# Fitting a nanobody to the helical face of an SCP2 domain

How does a binder grip a surface that offers few polar side chains? This site on an SCP2 domain-containing protein from Solirubrobacterales is mostly helical and rich in leucine, alanine and proline, with arginines along one side. A nanobody has to cover the nonpolar stretch while accommodating those charges.

Target sequence: MAAEPQVRLGALAPESLAPAVLALVRAGAAREPVLARDLSATVVLRFLEGFPAVRLEFTGASVTVGDHEVLGAPRSVDLTVTGRLPDVLLLVSVPQAAGLPLPSGPRGRAAVARLADGRIELDGPLRLGRRLLTLLAIPA

Starting nanobody: QVQLVESGGGLVQPGGRLRLSCAASGFTSPPFVSQWYRQSPGTERELVAAIYWNGGRTDYGDSVKGRFTISRDNAKTTVYLEMNSLKPEDTATYYCSALDSSGNYWGRGTQVTVSS

Co-folded model of the target and the binder:
């Protein structure tokens, strides 16, 4: 039905994680093209280790993934996700339902704990966070 | 320390084929995702292919679907890109990239030139 949005790599800083995040976004948009078009939001991923923050700009027809500090000023930021890289990778790699990690097995329980104890923090609407996780997750 | 080294680039005629290799050292476990990017002068880097070690899933850029294949050696952290039906627009520097829990790493690139 709906065409898959165009996913583009934006401006990058040294040590950028944006190319790897771009891969997740492309895989998710291919799997869930309607979700990707409907997000219509600006998301920032912040990493406690000090990697440059990654911005995802969903505009309907396209998604731009690049480094927040070197991209131009956004109109707004709808969701900020903050955590350490290993915790974020855990979150996107475990089974999920409705945009939440399932507590199935040791890895699933760990992912649930990271959200519950704040090691992964979401600042913005919960519904947007769940839709984002649905898009980015790569379940086994 | 992690190092990624690409090889297999070169000059090839349109319609030809090449196989790129990305040899990784210094990883203690398979990367979460390994990728090939390419870049031509005056353009931004473009995703070519990705392979995820949790489940073996792959993904491809629109311009290479059906012509390129990414794969990996399960016993080593070597990633391959098989390139078939090459076109002049595939001319670029090809970069290997890999992400693990400590960061994202790049190779220095290998040149592929498709020309008569």
């Amino acid at each position: 039905m709906a065409a898959e949005p165009q996913v583009r790599l934006g401006a990058l800083a040294p040590e950028s994680l944006a190319p790897a995040v771009l891969a997740l976004v492309r895989a998710g948009a291919a799997r869930e093209p309607v979700l990707a078009r409907d997000l219509s939001a600006t998301v920032v991923l912040r990493f406690l280790e000090g990697f440059p923050a990654v911005r995802l700009e969903f505009t309907g027809a396209s998604v731009t993934v690049g480094d927040h500090e070197v991209l131009g000023a956004p109109r707004s930021v709808d969701l900020t996700v903050t955590g350490r890289l290993p915790d974020v990778l855990l979150l996107v790699s475990v089974p999920q339902a409705a945009g939440l990690p399932l507590p199935s097995g040791p890895r699933g329980r760990a992912a649930v704990a990271r959200l519950a104890d704040g090691r992964i923090e979401l600042d913005g609407p919960l519904r947007l966070g769940r839709r984002l996780l649905t898009l980015l997750a790569i379940p086994a | 320390q992690v190092q990624l080294v690409e090889s297999g680039g070169g000059l090839v005629q349109p319609g030809g084929r090449l196989r790129l290799s990305c040899a990784a050292s210094g990883f203690t476990s398979p990367p979460f995702v390994s990728q090939w990017y390419r870049q031509s002068p005056g353009t931004e880097r473009e995703l070519v292919a990705a392979i995820y070690w949790n489940g073996g899933r792959t993904d491809y850029g629109d311009s290479v679907k059906g012509r390129f294949t990414i794969s990996r050696d399960n016993a080593k952290t070597t990633v391959y890109l098989e390139m078939n039906s090459l076109k002049p627009e595939d001319t670029a520097t090809y970069y290997c990239s890999a992400l693990d829990s400590s960061g994202n790493y790049w190779g220095r690139g290998t040149q592929v030139t498709v020309s008569s």

All structures and outcomes here are computed, with each edit judged by how a model rates the predicted interface, and none is measured. Residues are numbered sequentially along each chain, so nanobody positions do not follow an antibody numbering scheme.

## Around the three CDR loops

What happens when G103V adds a branched side chain to the binder's CDR3?

Prediction: The mutant comes out far behind the starting design. G103 only grazes target L17, F51 and L85, and with valine the model cannot place the binder reliably. Those neighbours suit valine chemically, so the trouble may be space or the loop's need for glycine's flexibility.

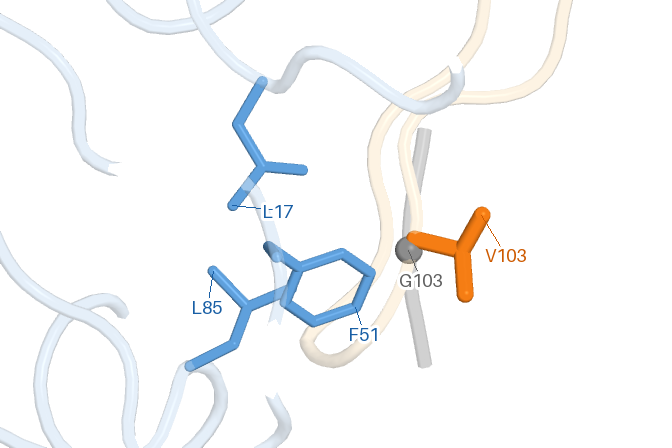
G103V is laid onto the earlier pose near target L17, F51 and L85, with the old side chain gray, the new one orange and target residues blue. Throughout, dashed lines are the polar contacts of just the one model drawn; only those that persist from model to model count as bonds in the text.

How does F32W, a larger aromatic ring in CDR1, fare?

Prediction: It falls behind. Binder F32 rests against target L89, V92 and I138, while tryptophan leaves the binding arrangement uncertain. This nonpolar patch may accommodate a phenyl ring better than a wider indole.

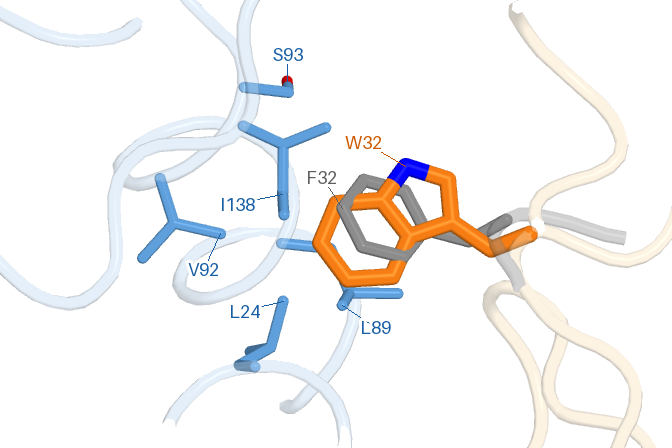
F32W is shown with target L24, L89, V92, S93 and I138.

What does N54F do in CDR2?

Prediction: This mutant also comes out behind. Binder N54 makes only glancing contact with target I138, and the phenylalanine version has no dependable placement. A rigid ring may be awkward at this edge, though the contacts do not establish why.

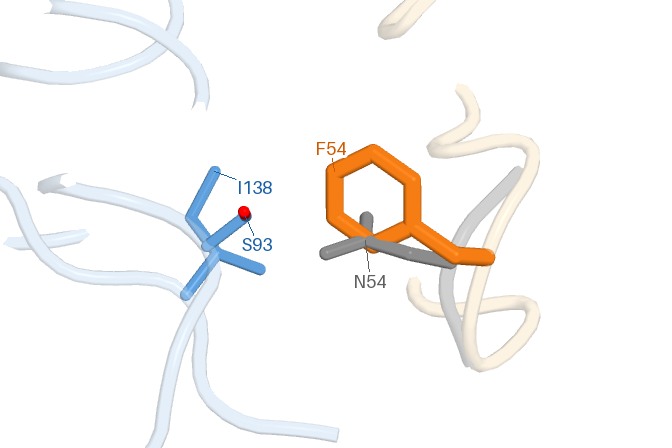
N54F is laid onto the earlier pose beside target S93 and I138.

And F32P, which puts proline in CDR1?

Prediction: It lands far behind, with no trustworthy model of the complex. Proline removes the ring that reaches target L89, V92 and I138, and it also constrains the backbone. Either change could account for the loss.

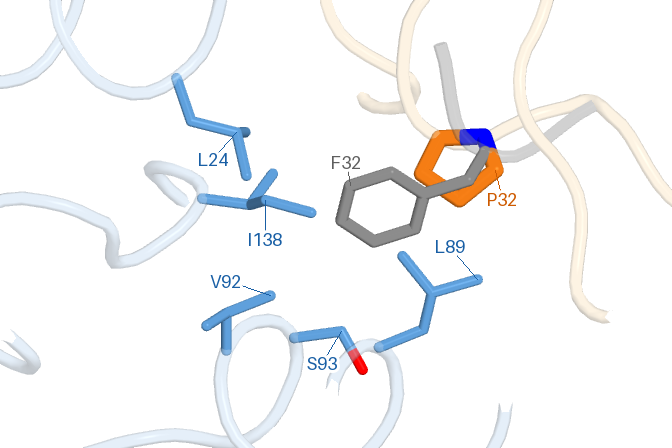
F32P is shown among target L24, L89, V92, S93 and I138.

What follows from G103P in CDR3?

Prediction: The mutant trails by a wide margin. Glycine's light contact with target L17, F51 and L85 gives way to an uncertain pose. Proline adds bulk and restricts backbone angles, so both explanations offered for valine still apply.

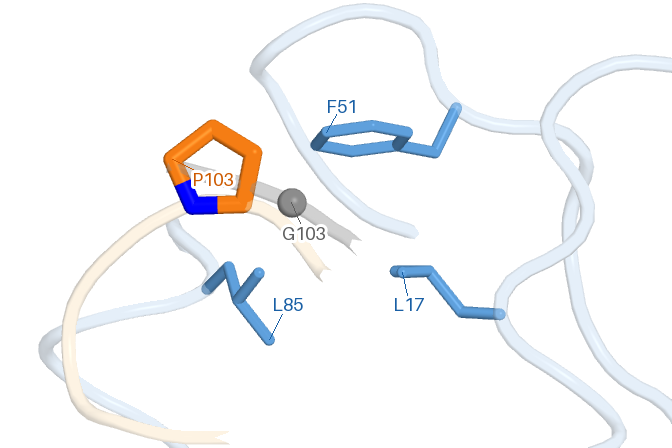
G103P is shown beside target L17, F51 and L85.

How does the neighbouring edit N104D compare?

Prediction: It comes out behind. Binder N104 brushes target S16, L17 and A20, and with aspartate the model is unsure how the proteins meet. The two side chains are similar in size, which suggests a cost for placing a negative charge against uncharged residues.

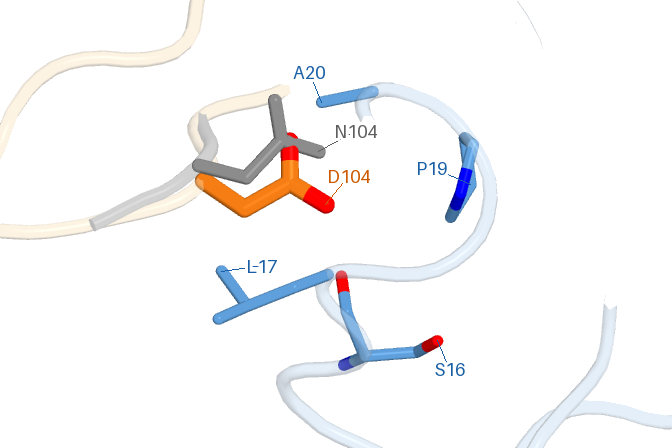
N104D is laid onto the earlier pose near target S16, L17, P19 and A20.

What about an aromatic side chain in CDR3, with G103Y?

Prediction: This one finishes far behind. Tyrosine might in principle stack with target F51, which glycine skims along with L17 and L85, but no reliable complex emerges. Crowding or a distorted loop is again plausible.

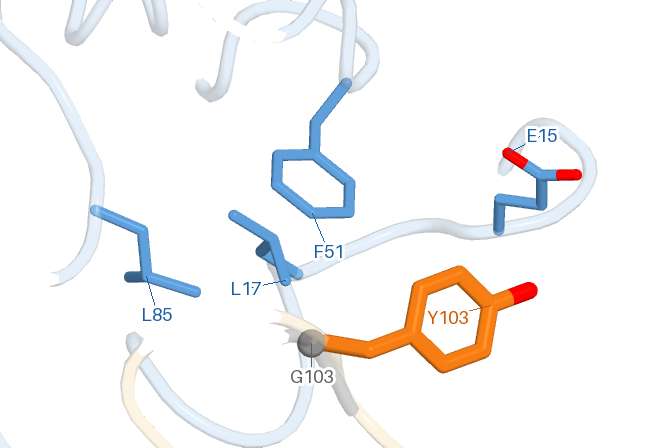
G103Y is laid onto the earlier pose among target E15, L17, F51 and L85.

What does S101F change, two positions earlier in the loop?

Prediction: The mutant comes out about level, so the starting design stays. Binder S101 lies against target P86, and phenylalanine extends that contact to L89. Elsewhere, binder F32 loses target V92, and binder D62 loses its salt bridge to target R26. These losses may offset the added contact.

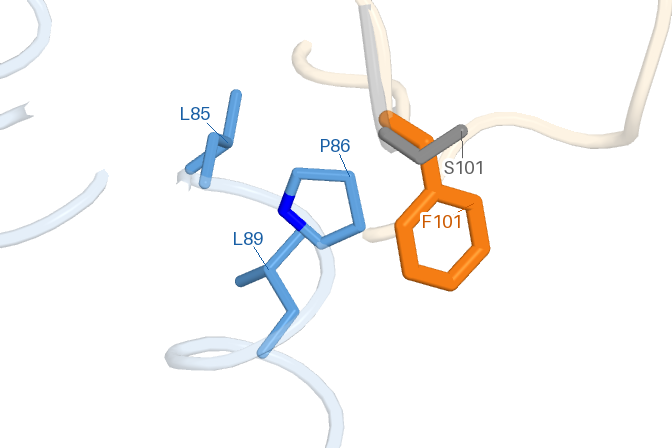
S101F is shown with target L85, P86 and L89.

How does a positive charge in CDR1, from F32R, play out?

Prediction: It drops far behind, and the binder's position becomes doubtful. Target L89, V92 and I138 give phenylalanine a greasy surface but offer arginine no charge partner. All three replacements fit the inference that this patch favors a flat, nonpolar ring of moderate size.

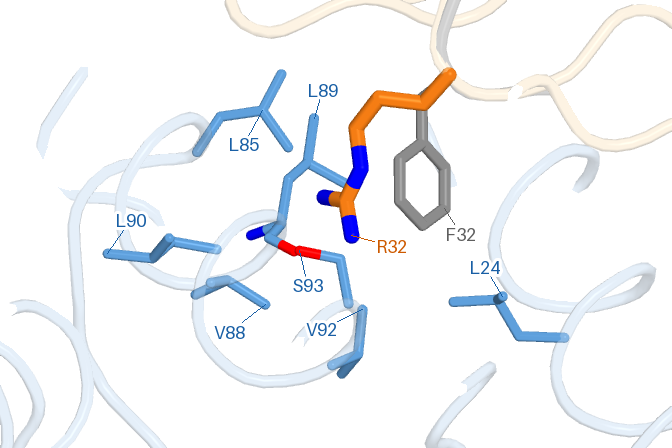
F32R is laid onto the earlier pose, with surrounding target residues including L24, L89, V92 and S93.

What is the effect of N54L in CDR2?

Prediction: The mutant comes out ahead and becomes the best design so far, so L54 is carried forward. The faint contact with target I138 is exchanged for an equally faint one with S93. Nearby, binder Y52 now presses against target A23, while the salt bridge from binder D62 to target R26 disappears. Leucine's own contact does little to explain the gain, which may reflect a small shift of the loop.

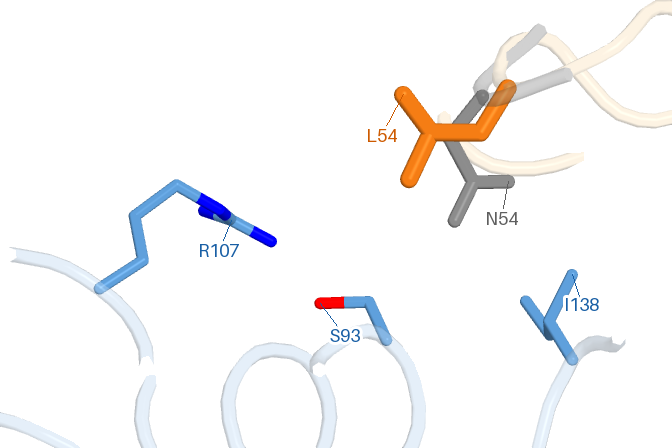
N54L is shown near target S93, R107 and I138.

## Along CDR3

What happens with L99F?

Prediction: It comes out far behind the best design so far. Binder L99 nestles against target A20 and L85, whereas phenylalanine yields no convincing pose. Both side chains are hydrophobic, so shape probably matters here, with branched leucine fitting where a ring does not.

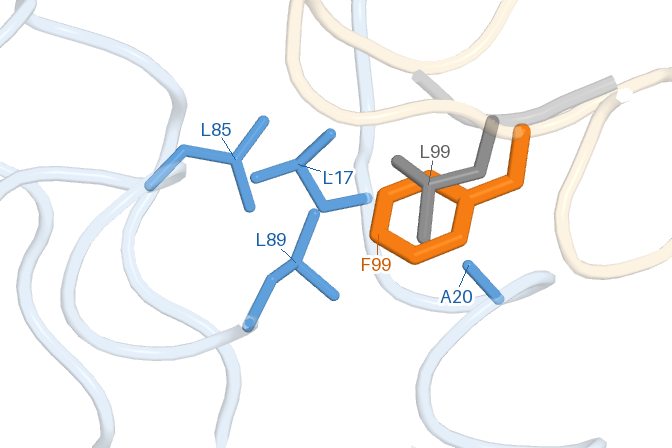
L99F is shown with target L17, A20, L85 and L89.

And G103A, which adds just a methyl group?

Prediction: Alanine, too, falls far behind. The complex can no longer be modelled with confidence, although glycine hardly contacts target L17, F51 and L85. Since small and large replacements fare alike, the position probably needs either a backbone shape accessible to glycine or no side chain at all.

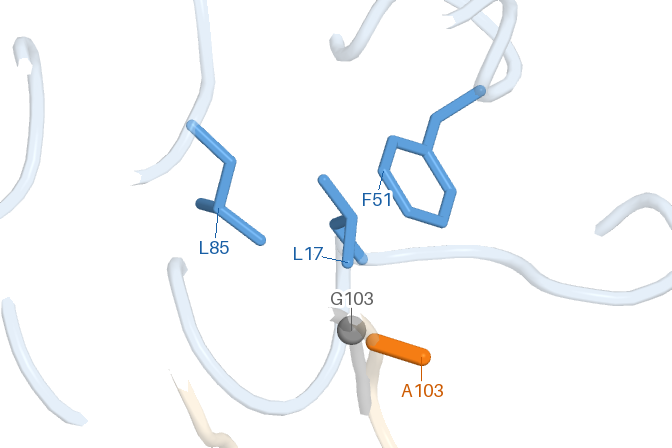
G103A is shown beside target L17, F51 and L85.

What comes of removing a side chain with S101G?

Prediction: This mutant moves ahead, and G101 joins L54 in the best design so far. Serine's firm contact with target P86 becomes a light touch across L85, P86 and L89. Glycine may let the loop settle more easily. Because phenylalanine made little difference here, a simple shortage of room is an unlikely explanation.

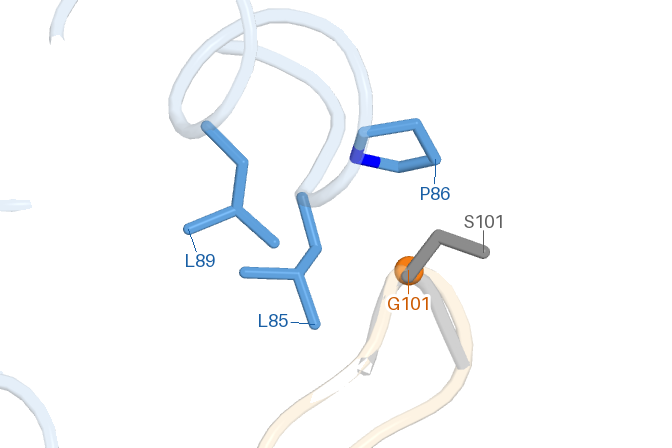
S101G is shown next to target L85, P86 and L89.

## Where CDR2 and CDR3 meet the helix

What does Y52F, which removes a hydroxyl from CDR2, do?

Prediction: It comes out far ahead, and F52 is carried into the best design so far. Binder Y52 hydrogen-bonds to the backbone of target A23 and L24 and lies against A23, L24 and I138. Phenylalanine gives up the hydrogen bonds, keeps the nonpolar contacts and adds A27. Backbone groups within a helix generally have hydrogen-bond partners already, so the hydroxyl may have gained little from being buried there.

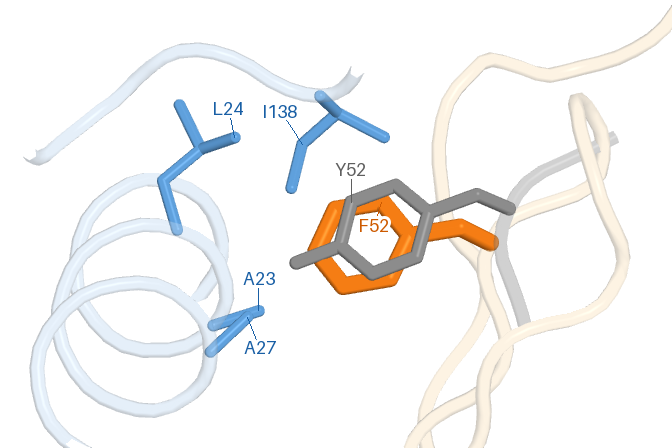
Y52F is shown against target A23, L24, A27 and I138.

How does N104L fare in CDR3?

Prediction: It ends about even with the best design so far and is not kept. Asparagine skims target S16, L17, P19 and A20, while leucine makes fuller contact with L17, P19 and A20. That extra contact brings no clear advantage. Together with N104D, this suggests that staying neutral matters more here than becoming hydrophobic.

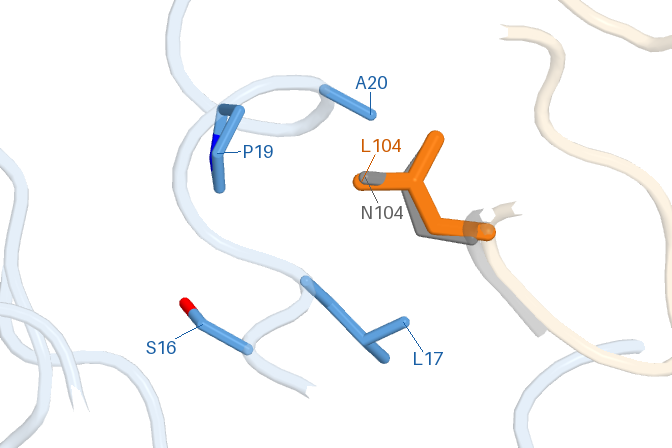
N104L is shown near target S16, L17, P19 and A20.

What happens when L54N restores the original CDR2 residue?

Prediction: The two designs come out roughly tied, and L54 stays. In this background, leucine and asparagine both rest against target A140. Leucine's earlier advantage therefore seems to depend on context and is no longer evident with F52 and G101 present.

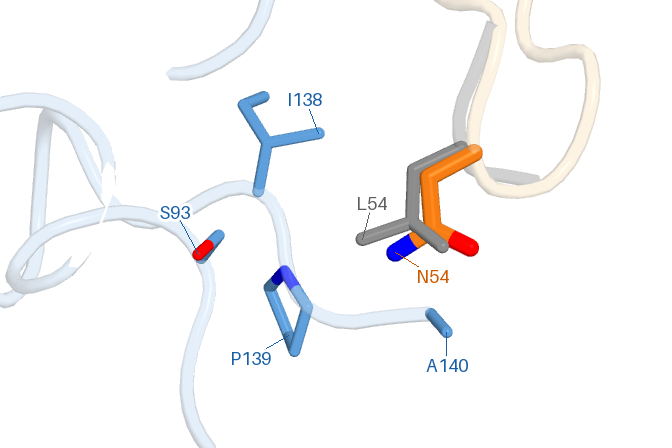
L54N is shown with target S93, I138, P139 and A140.

## The whole interface

The best design overall carries Y52F, N54L and S101G. It comes out far ahead of the start in the prediction, with a confidently modelled interface.

Final nanobody: QVQLVESGGGLVQPGGRLRLSCAASGFTSPPFVSQWYRQSPGTERELVAAIFWLGGRTDYGDSVKGRFTISRDNAKTTVYLEMNSLKPEDTATYYCSALDGSGNYWGRGTQVTVSS

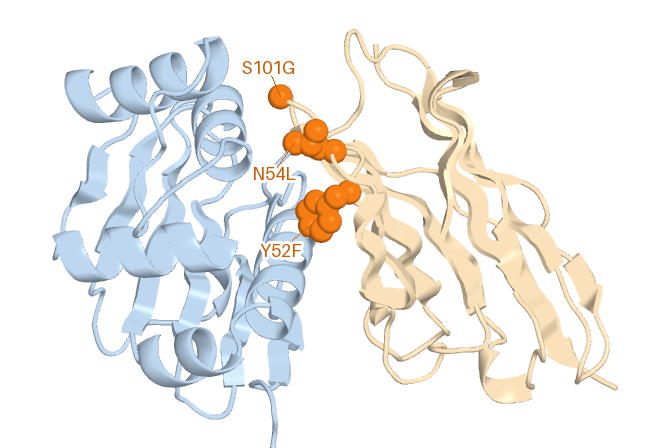
The final complex shows the target in pale blue and the binder in pale orange, with side chains that differ from the start as orange spheres.

So what does this target want from a binder? The predictions favor well-fitted nonpolar side chains at the centre. Binder F32 covers target L24, L89 and V92, binder F52 covers A23, L24, A27 and I138, and binder L99 meets A20, L85 and L89. In CDR3, they strongly favor glycine at 103 and also prefer it at 101. Positions 54 and 104 accept either leucine or asparagine in the final background.

Supporting contacts appear in the model but are untested by edits. Binder Y37 and W106 flank target P19, and binder Q35 hydrogen-bonds to its backbone. Binder L47 lies against target L22 and R26, and binder R57 against A27. Target R26 also forms a salt bridge with binder D59 and a hydrogen bond with the backbone of binder Y60.

The predictions disfavor tryptophan, proline or arginine at binder position 32, a hydroxyl on the ring at 52, phenylalanine at 54 or 99, aspartate at 104, and every side chain tried at 103.